Side-chain edits in a nanobody directed at a response regulator receiver protein

The target was a response regulator receiver protein from Thermodesulfobacteriota.

Target sequence: MTIHVLLVDDEVDFVQTLAERLRIRGMTVDTAHDGEHALQIVNDCGASVMVLDLRLPGMDGLEVLRHVRKQCPRMQVIMLTGHGGRKDEDSARVIGAYEYLNKPVDISQLSEVIAAAAEEAALQGAE

Starting nanobody, numbered sequentially along the chain: DVQLVESGGGLVQPGGSLRLSCAASESGVRLGRMAWYRQGPGEQRELVAVINTLGSTWYADSVKGRFTISRDNAKNMVYLLMSNLRPEDTAVYYCNRFLGTPWGQGTQVTVSS

A model of the two together, with the target as the first chain:
């Protein structure tokens, strides 16, 4: 099964580069650059994994995470941010983020975390 | 739902150590992301530690540096090693899939002088 990833980050060049690298690794990747657009895409629950920046225009990443946990509980969320602290990590973990990563990230390592998160999403659907 | 059984609790003096174990009752079940929770007297159940299938861990501030969650995928086991125990760690401890149901009976840990 192809892993479907939604990347949510307001840094357009970073998102495009990351999306290209993940697509080369065989993933289907959608992108959003703010919380409102991310939530519009999430409503169909098509992605199994979201990679989500903590800081977004107009809506913080924790709010997006809360929405995903309510609307698409099988979707696994990986936080990937350059600006979060321990308190933000704790909040994300308690809400249900699969993992919390700081930028910069090694693409091979991120790909492994995405694959593990996709497996977790599949386990929740099978049960 | 996966049925899980907690064990290893007991009475221990402050500063002591215990290792809790968590086993799935059925072999061959994939456990995914696992967590330990605890519920103290008159309190809500709280998340203590989480481990994902890659071995990445997270700990609540109240236990960080003292507790270690681990897993043995071959034996389908999850553990919580508790060190330097304090009276406030007294609780019933539960393991579960992260955000999963239902809950087992738990295992009582009592830290008392």
């Amino acid at each position: 099964m192809t892993i479907h990833v939604l990347l949510v980050d307001d840094e357009v060049d970073f998102v495009q580069t990351l999306a290209e690298r993940l697509r080369i690794r065989g993933m289907t990747v959608d992108t959003a650059h703010d919380g409102e657009h991310a939530l519009q895409i999430v409503n169909d629950c098509g992605a199994s994994v979201m990679v989500l920046d903590l800081r977004l225009p107009g809506m913080d990443g924790l709010e997006v995470l809360r929405h995903v946990r309510k609307q698409c509980p099988r979707m696994q969320v990986i936080m990937l941010t350059g600006h979060g602290g321990r308190k933000d990590e704790d909040s994300a973990r308690v809400i249900g983020a699969y993992e919390y990563l700081n930028k910069p990230v090694d693409i091979s390592q991120l790909s492994e975390v995405i694959a593990a998160a996709a497996e977790e999403a599949a386990l929740q659907g099978a049960e | 739902d996966v049925q899980l059984v907690e064990s290893g609790g007991g009475l221990v003096q402050p500063g002591g150590s215990l290792r809790l174990s968590c086993a799935a009752s059925e072999s061959g079940v994939r456990l995914g992301r696992m967590a330990w929770y605890r519920q103290g007297p008159g309190e809500q159940r709280e998340l203590v530690a989480v481990i994902n299938t890659l071995g990445s861990t997270w700990y609540a501030d109240s236990v960080k540096g003292r507790f270690t969650i681990s897993r043995d995928n071959a034996k389908n086991m999850v553990y919580l090693l508790m060190s330097n125990l304090r009276p406030e760690d007294t609780a019933v401890y539960y393991c579960n899939r992260f955000l999963g149901t239902p809950w087992g009976q738990g295992t009582q840990v009592t830290v008392s002088s």

All structures and effects on binding described here were predicted by computation, and none was measured by experiment.

1. What Ser56Asp/Phe98Tyr did was to reduce predicted binding sharply relative to the starting nanobody. Beforehand, Ser56 in the binder's CDR2 had formed a hydrogen bond with target Glu99, and Phe98 in CDR3 had rested against target Gly96. The variant could not be placed reliably on the target, so its contacts were unknown. An aspartate beside a glutamate may have caused repulsion, and the added tyrosine hydroxyl may have been hard to accommodate, but the two effects could not be separated. The starting sequence remained the working design.

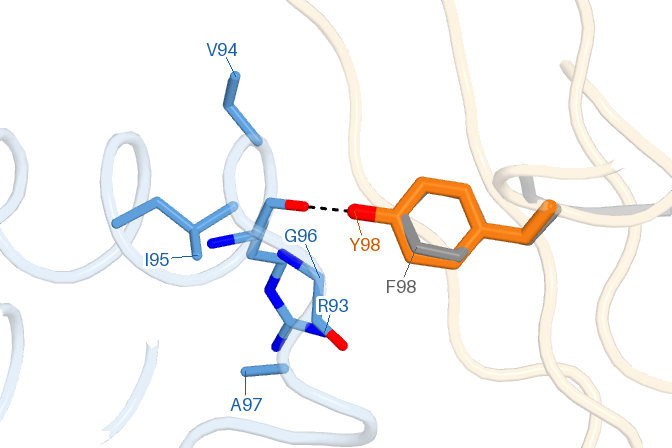
Phe98Tyr, with the old side chain in gray, the new one in orange and target residues Arg93 to Ala97 in blue. Dashes in these pictures mark polar contacts in a single prediction; only those that persist from model to model count as bonds in the text.

2. The Phe98Ile variant was predicted to bind the target better than the working design. The contact with target Gly96 gave way to a hydrogen bond from the backbone of binder Ile98 to target Arg69. The neighbouring binder residue Leu99 also came to lie against that arginine, while binder Arg33 now had its like charge nearby. Since the new bond involved the backbone, the smaller, branched side chain probably helped by letting CDR3 settle differently. Phe98Ile was carried forward.

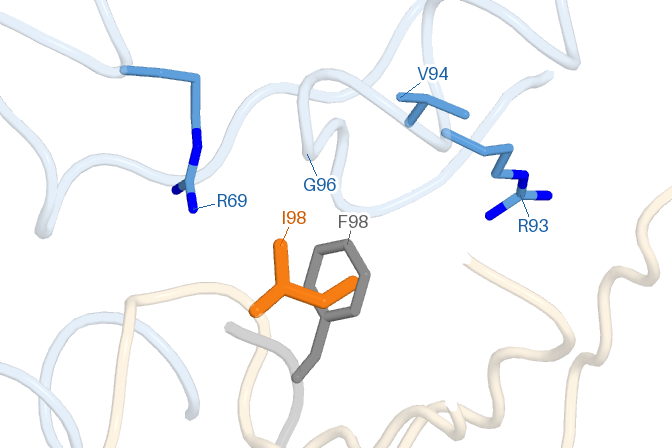
Phe98Ile, shown with target Arg69, Arg93, Val94 and Gly96.

3. Against the working design, Thr53Arg/Trp58Tyr/Leu99Phe was far weaker in predicted binding and was set aside. In CDR2, Thr53 had only grazed target Tyr98 and Ala116, whereas the arginine formed a salt bridge with target Glu119. Binder Tyr58 retained the tryptophan's hydrogen bond to target Asp90 and its packing against Asp90 and Arg93, but lost target Glu89. In CDR3, Leu99 had touched target Arg69, Pro73 and Gln124, of which phenylalanine kept only Arg69. The lost packing may have outweighed the new salt bridge, although no single edit could be blamed.

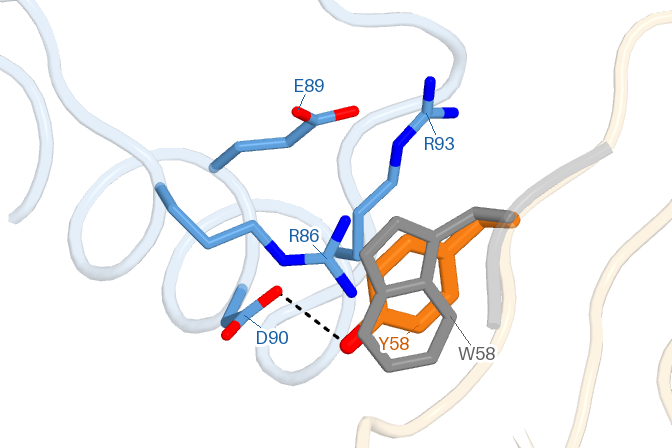
Trp58Tyr, shown with target Arg86, Glu89, Asp90 and Arg93.

4. What Leu99Trp did was to leave predicted binding about where it had been. The leucine had lain against target Arg69, Pro73 and Gln124, while the larger indole lay along the target helix bearing Glu120, Leu123 and Gln124. Elsewhere, binder Arg30 lost its salt bridge with target Glu119. The step appeared to exchange one set of contacts for another of similar worth, and the working design kept its leucine.

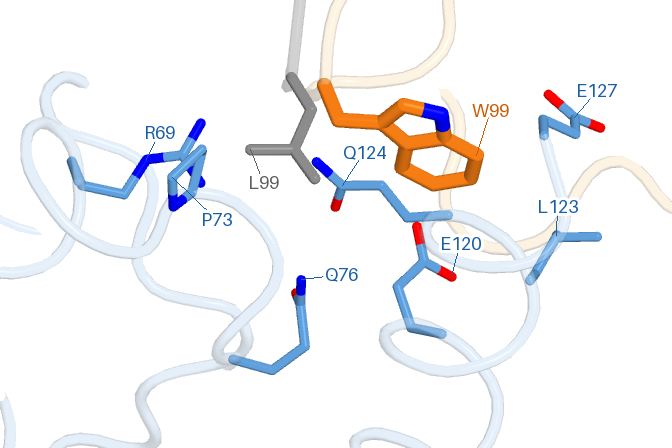
Leu99Trp, shown with target residues including Arg69, Pro73, Glu120, Leu123 and Gln124.

5. The Ser56Tyr/Trp58Tyr/Tyr59Asp variant was modelled as binding the target better, and it became the working design. All three edits lay in CDR2. Where Ser56 had offered a hydrogen bond to target Glu99, the tyrosine packed against target Glu99, Gln109 and Val113 and hydrogen-bonded to Gln109. Binder Tyr58 reproduced the tryptophan's contacts with target Glu89, Asp90 and Arg93, and binder Asp59 preserved a backbone hydrogen bond to target Arg86. Binder Arg33 also gained a hydrogen bond to the backbone of target Tyr98. The ring and hydroxyl at position 56 offered a plausible source of the gain, but this step did not isolate them.

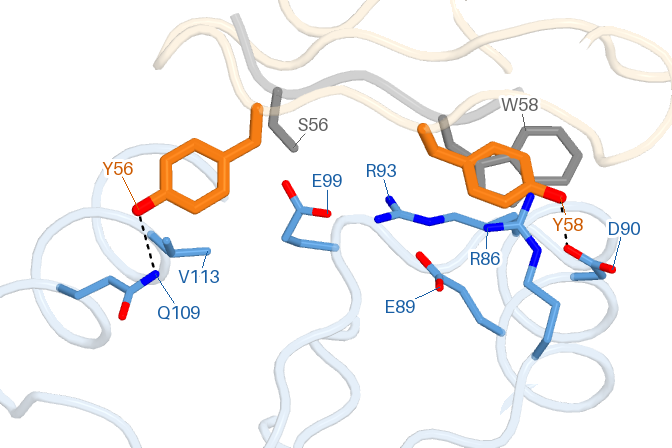
Trp58Tyr and Ser56Tyr, shown with target residues including Asp90, Arg93, Glu99, Gln109 and Val113.

6. Compared with the working design, Leu54Met/Arg97Val was predicted to be much weaker and was not kept. Leu54 in CDR2 had nestled against Glu112, Val113 and Ala116 on a target helix. Arg97 in CDR3 had touched target Leu123 and formed a salt bridge with target Glu127. No dependable arrangement of the complex emerged for the variant. Valine could not have supplied that charge pair, and flexible methionine may have fitted the helix less well than leucine, so either edit or both could have been responsible.

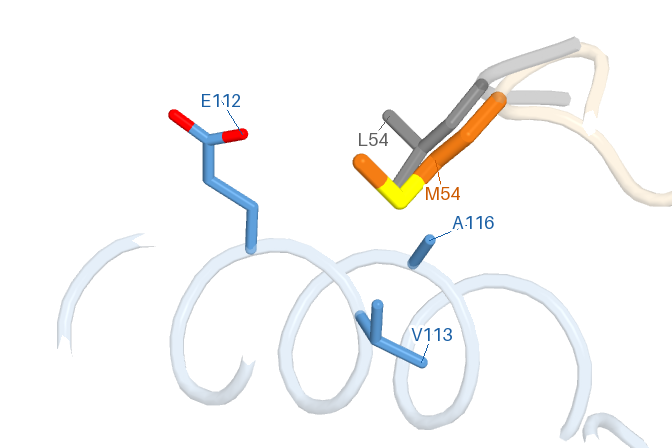
Leu54Met, shown with target Glu112, Val113 and Ala116.

7. The effect of Asn52Ile was to reduce predicted binding. Asn52 in CDR2 had both packed against target Tyr98 and hydrogen-bonded to target Glu99. Isoleucine maintained the packing but had no polar group for the bond, and binder Arg33 also lost its hydrogen bond to the backbone of target Tyr98. This suggested that the amide mattered more here than added hydrophobic surface. The asparagine was retained.

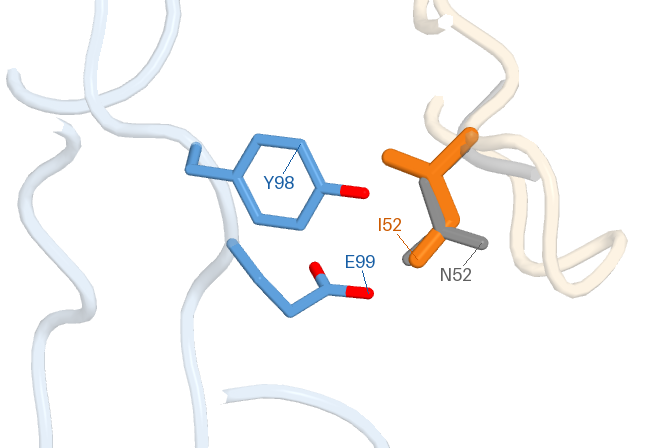
Asn52Ile, shown with target Tyr98 and Glu99.

8. The Asp59Glu/Leu99Trp variant was computed to bind the target better, and both edits entered the working design. Binder Glu59 made the same backbone hydrogen bond to target Arg86 as the aspartate had. At binder position 99, leucine's contacts with target Arg69 and Pro73 were replaced by a hydrogen bond to target Glu120 and packing against Leu123, Gln124 and Glu127, a setting suited to the NH group and broad face of an indole. Binder Arg33 was also no longer close to the positive charge of target Arg69. Because Leu99Trp alone had been neutral in step 4, the gain may have depended on Glu59, on the intervening CDR2 edits, or on both.

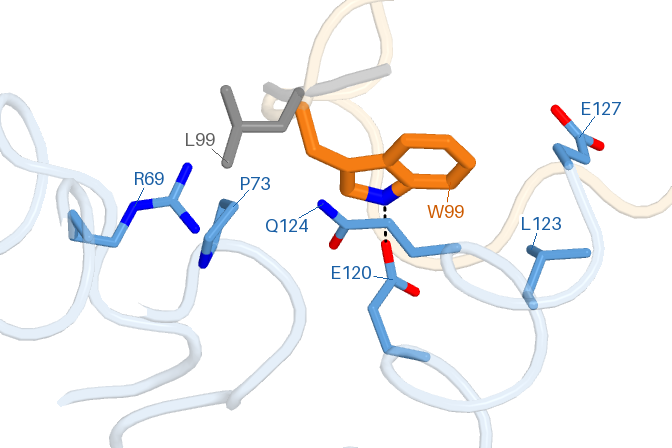
Leu99Trp, shown with target Arg69, Pro73, Glu120, Leu123, Gln124 and Glu127.

9. Relative to the working design, Arg30Gly/Gly32Leu/Leu54Glu was far weaker in modelled binding and was discarded. In CDR1, Arg30 had leaned on target Leu123, and Gly32 had made only glancing contact with target Glu120 and Leu123. The variant's position on the target was uncertain, leaving only chemical inference. The edits removed a packing side chain, added bulk where there had been none, and put a negative charge where binder Leu54 had met target Glu112, Val113 and Ala116. Any of these could have contributed.

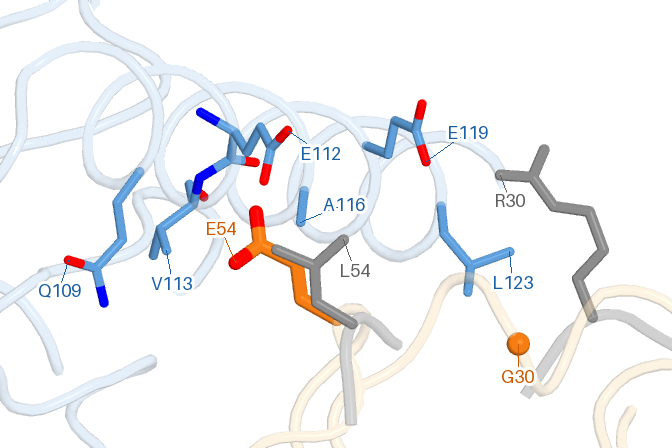
Leu54Glu and Arg30Gly, with the variant superimposed on the earlier design's pose, shown with target residues including Glu112, Val113, Ala116 and Leu123.

10. What Arg33Met/Glu59Tyr did was to lower predicted binding greatly, so neither edit was kept. Arg33 in CDR1 had hydrogen-bonded to the backbone of target Ala97 and Tyr98, packed against Tyr98, and bonded through its own backbone to target Glu120. The variant docked differently, with methionine against target Arg93, Ala97, Glu99 and Tyr100 and a backbone-to-backbone hydrogen bond to target Tyr98. Binder position 59 lost its bond to target Arg86 and had no lasting contact. Removing the arginine's hydrogen-bond donors may have unseated the original arrangement, although a contribution from the tyrosine could not be excluded.

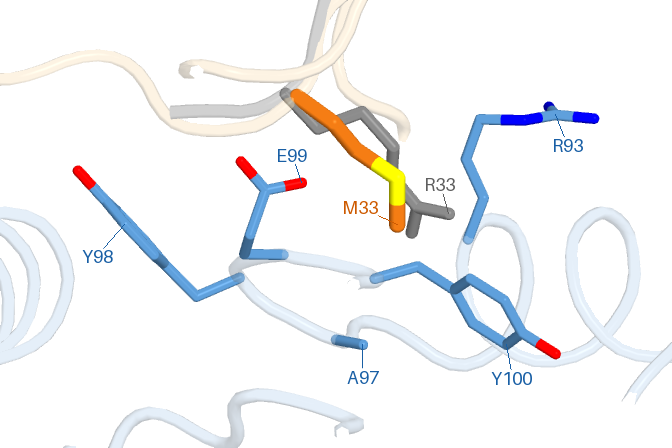
Arg33Met, with the old binder superimposed on the new pose, shown with target Arg93 and Ala97 to Tyr100.

11. The Tyr58Leu variant was expected to bind the target far worse than the working design. Binder Tyr58 had lain across target Glu89, Asp90 and Arg93 and hydrogen-bonded to Asp90, whereas the leucine variant yielded no trustworthy complex. Both tryptophan and tyrosine had provided a flat ring and a hydrogen-bond donor here. Leucine offered neither, which probably explained the loss, and the tyrosine stayed.

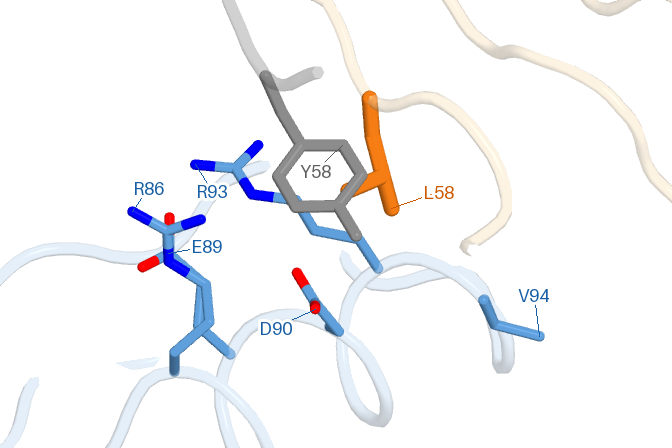
Tyr58Leu, shown with target Arg86, Glu89, Asp90, Arg93 and Val94.

12. Against the working design, Gly32Ala was much weaker in predicted binding and was rejected. Alanine at this CDR1 position merely brushed target Glu120 and Leu123, as glycine had, so the contacts did not explain the result. The loop may have needed a backbone conformation or a tight clearance that only glycine readily allowed.

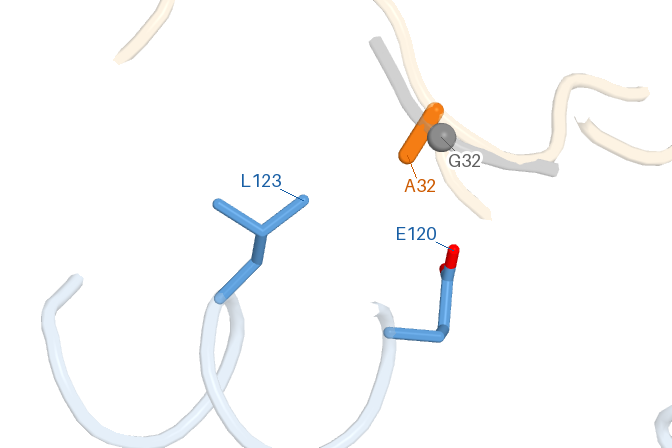
Gly32Ala, shown with target Glu120 and Leu123.

13. The effect of Tyr56Ile was to weaken computed binding. The tyrosine had packed against target Glu99, Gln109 and Val113 and hydrogen-bonded to Gln109, while isoleucine scarcely reached Glu99 and Val113. New packing between binder Trp99 and target Glu120 did not make up the difference. This single edit supported the inference that the tyrosine's length and polar tip were useful, and Tyr56 remained in the working design.

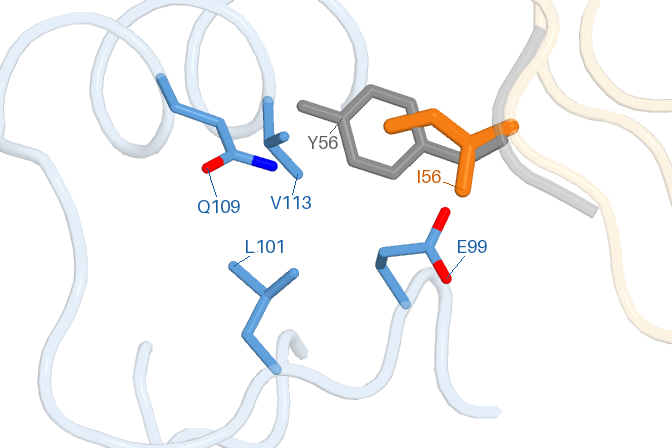
Tyr56Ile, shown with target Glu99, Leu101, Gln109 and Val113.

14. The Arg30Lys/Gly32Ile/Tyr56Leu variant was predicted to bind the target much worse and was not adopted. Binder Lys30 failed to hold the arginine's contact with target Leu123, and binder Leu56 kept only target Glu99 among the tyrosine's partners. Binder Ile32 pressed against target Glu120 and Leu123 more fully than glycine had. Binder Arg33 traded its backbone hydrogen bond to target Glu120 for packing and a salt bridge, binder Lys64 gained contact with target Arg86, and binder Trp99 lost target Leu123. Bulk at position 32 may therefore have disturbed its neighbours even while adding contacts, though the other edits confounded this reading.

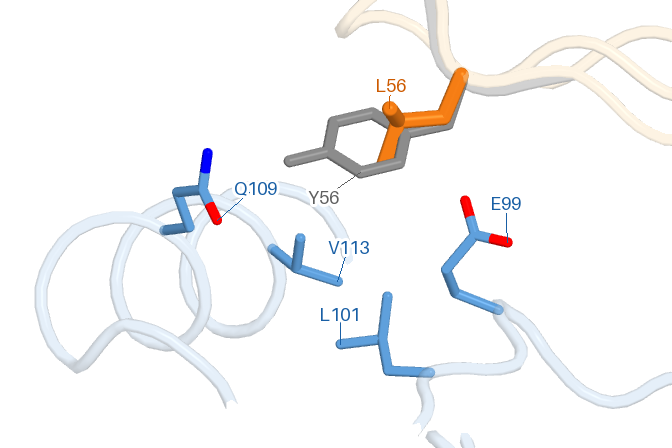
Tyr56Leu, shown with target Glu99, Leu101, Gln109 and Val113.

15. Compared with the working design, Gly32Asp was far weaker in expected binding, and glycine was kept. Binder Gly32 had sat at the edge of contact with target Glu120 and Leu123, and no reliable binding mode was found for the variant. Repulsion from target Glu120 was possible, but the large loss with uncharged alanine suggested that having a side chain here at all was the more general problem.

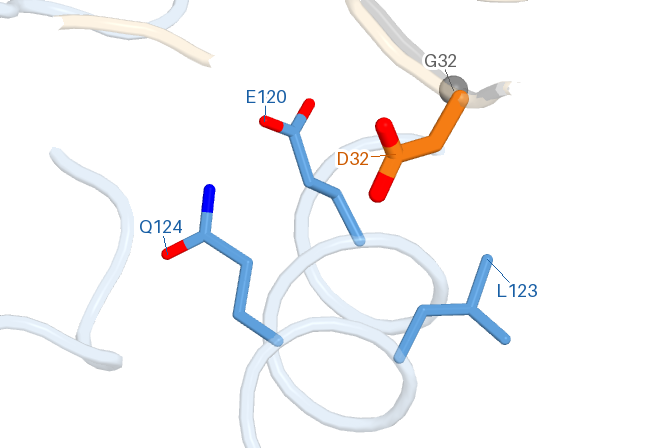
Gly32Asp, shown with target Glu120, Leu123 and Gln124.

16. What Asn52Phe/Trp99Asn did was to cut predicted binding severely, leaving the working design unchanged. The modelled complex was too uncertain for contacts to be assigned. Phenylalanine could not have replaced the hydrogen bond from binder Asn52 to target Glu99. Asparagine at binder position 99 might still have bonded to target Glu120, but it was probably too small to cover target Leu123, Gln124 and Glu127 as the indole had. The share of each edit remained unresolved.

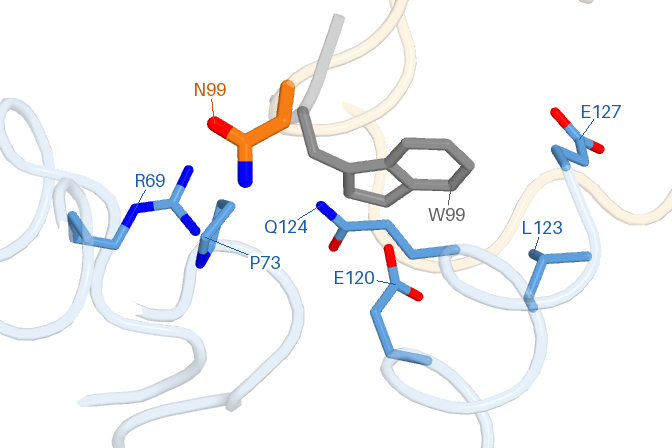
Trp99Asn, with the variant superimposed on the earlier design's pose, shown with target residues including Glu120, Leu123, Gln124 and Glu127.

The best design overall was the one reached in step 8, which differed from the start by Ser56Tyr/Trp58Tyr/Tyr59Glu/Phe98Ile/Leu99Trp. It was predicted to bind far better than the starting nanobody, and its interface was modelled with confidence.

Final sequence: DVQLVESGGGLVQPGGSLRLSCAASESGVRLGRMAWYRQGPGEQRELVAVINTLGYTYEADSVKGRFTISRDNAKNMVYLLMSNLRPEDTAVYYCNRIWGTPWGQGTQVTVSS

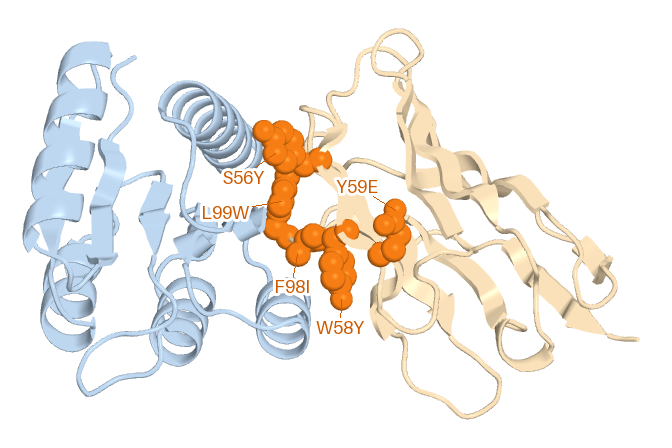
The whole final complex, with the target in pale blue, the binder in pale orange and the side chains that differ from the start as orange spheres.

Taken together, the predictions favored a binder that met this largely acidic surface with side chains able both to pack and to donate hydrogen bonds. Single edits gave the clearest support to binder Tyr58 against target Glu89, Asp90 and Arg93, binder Tyr56 reaching target Gln109 and Val113, and binder Asn52 beside target Tyr98 and Glu99. They also favored glycine at binder position 32 and isoleucine over phenylalanine at binder position 98.

Less directly, combined edits pointed to keeping binder Arg33 for the target backbone at Ala97 and Tyr98, nonpolar binder Leu54 for target Val113 and Ala116, and binder Arg97 for target Glu127. Binder Trp99 suited the target surface from Glu120 to Glu127, although it accompanied a gain only alongside the remodelled CDR2. The predictions disfavored aliphatic replacements at binder positions 52, 56 and 58, every side chain tried at position 32 and, less certainly, new negative charges facing the target's glutamates. Variants that gained a salt bridge while giving up established packing were also disfavored.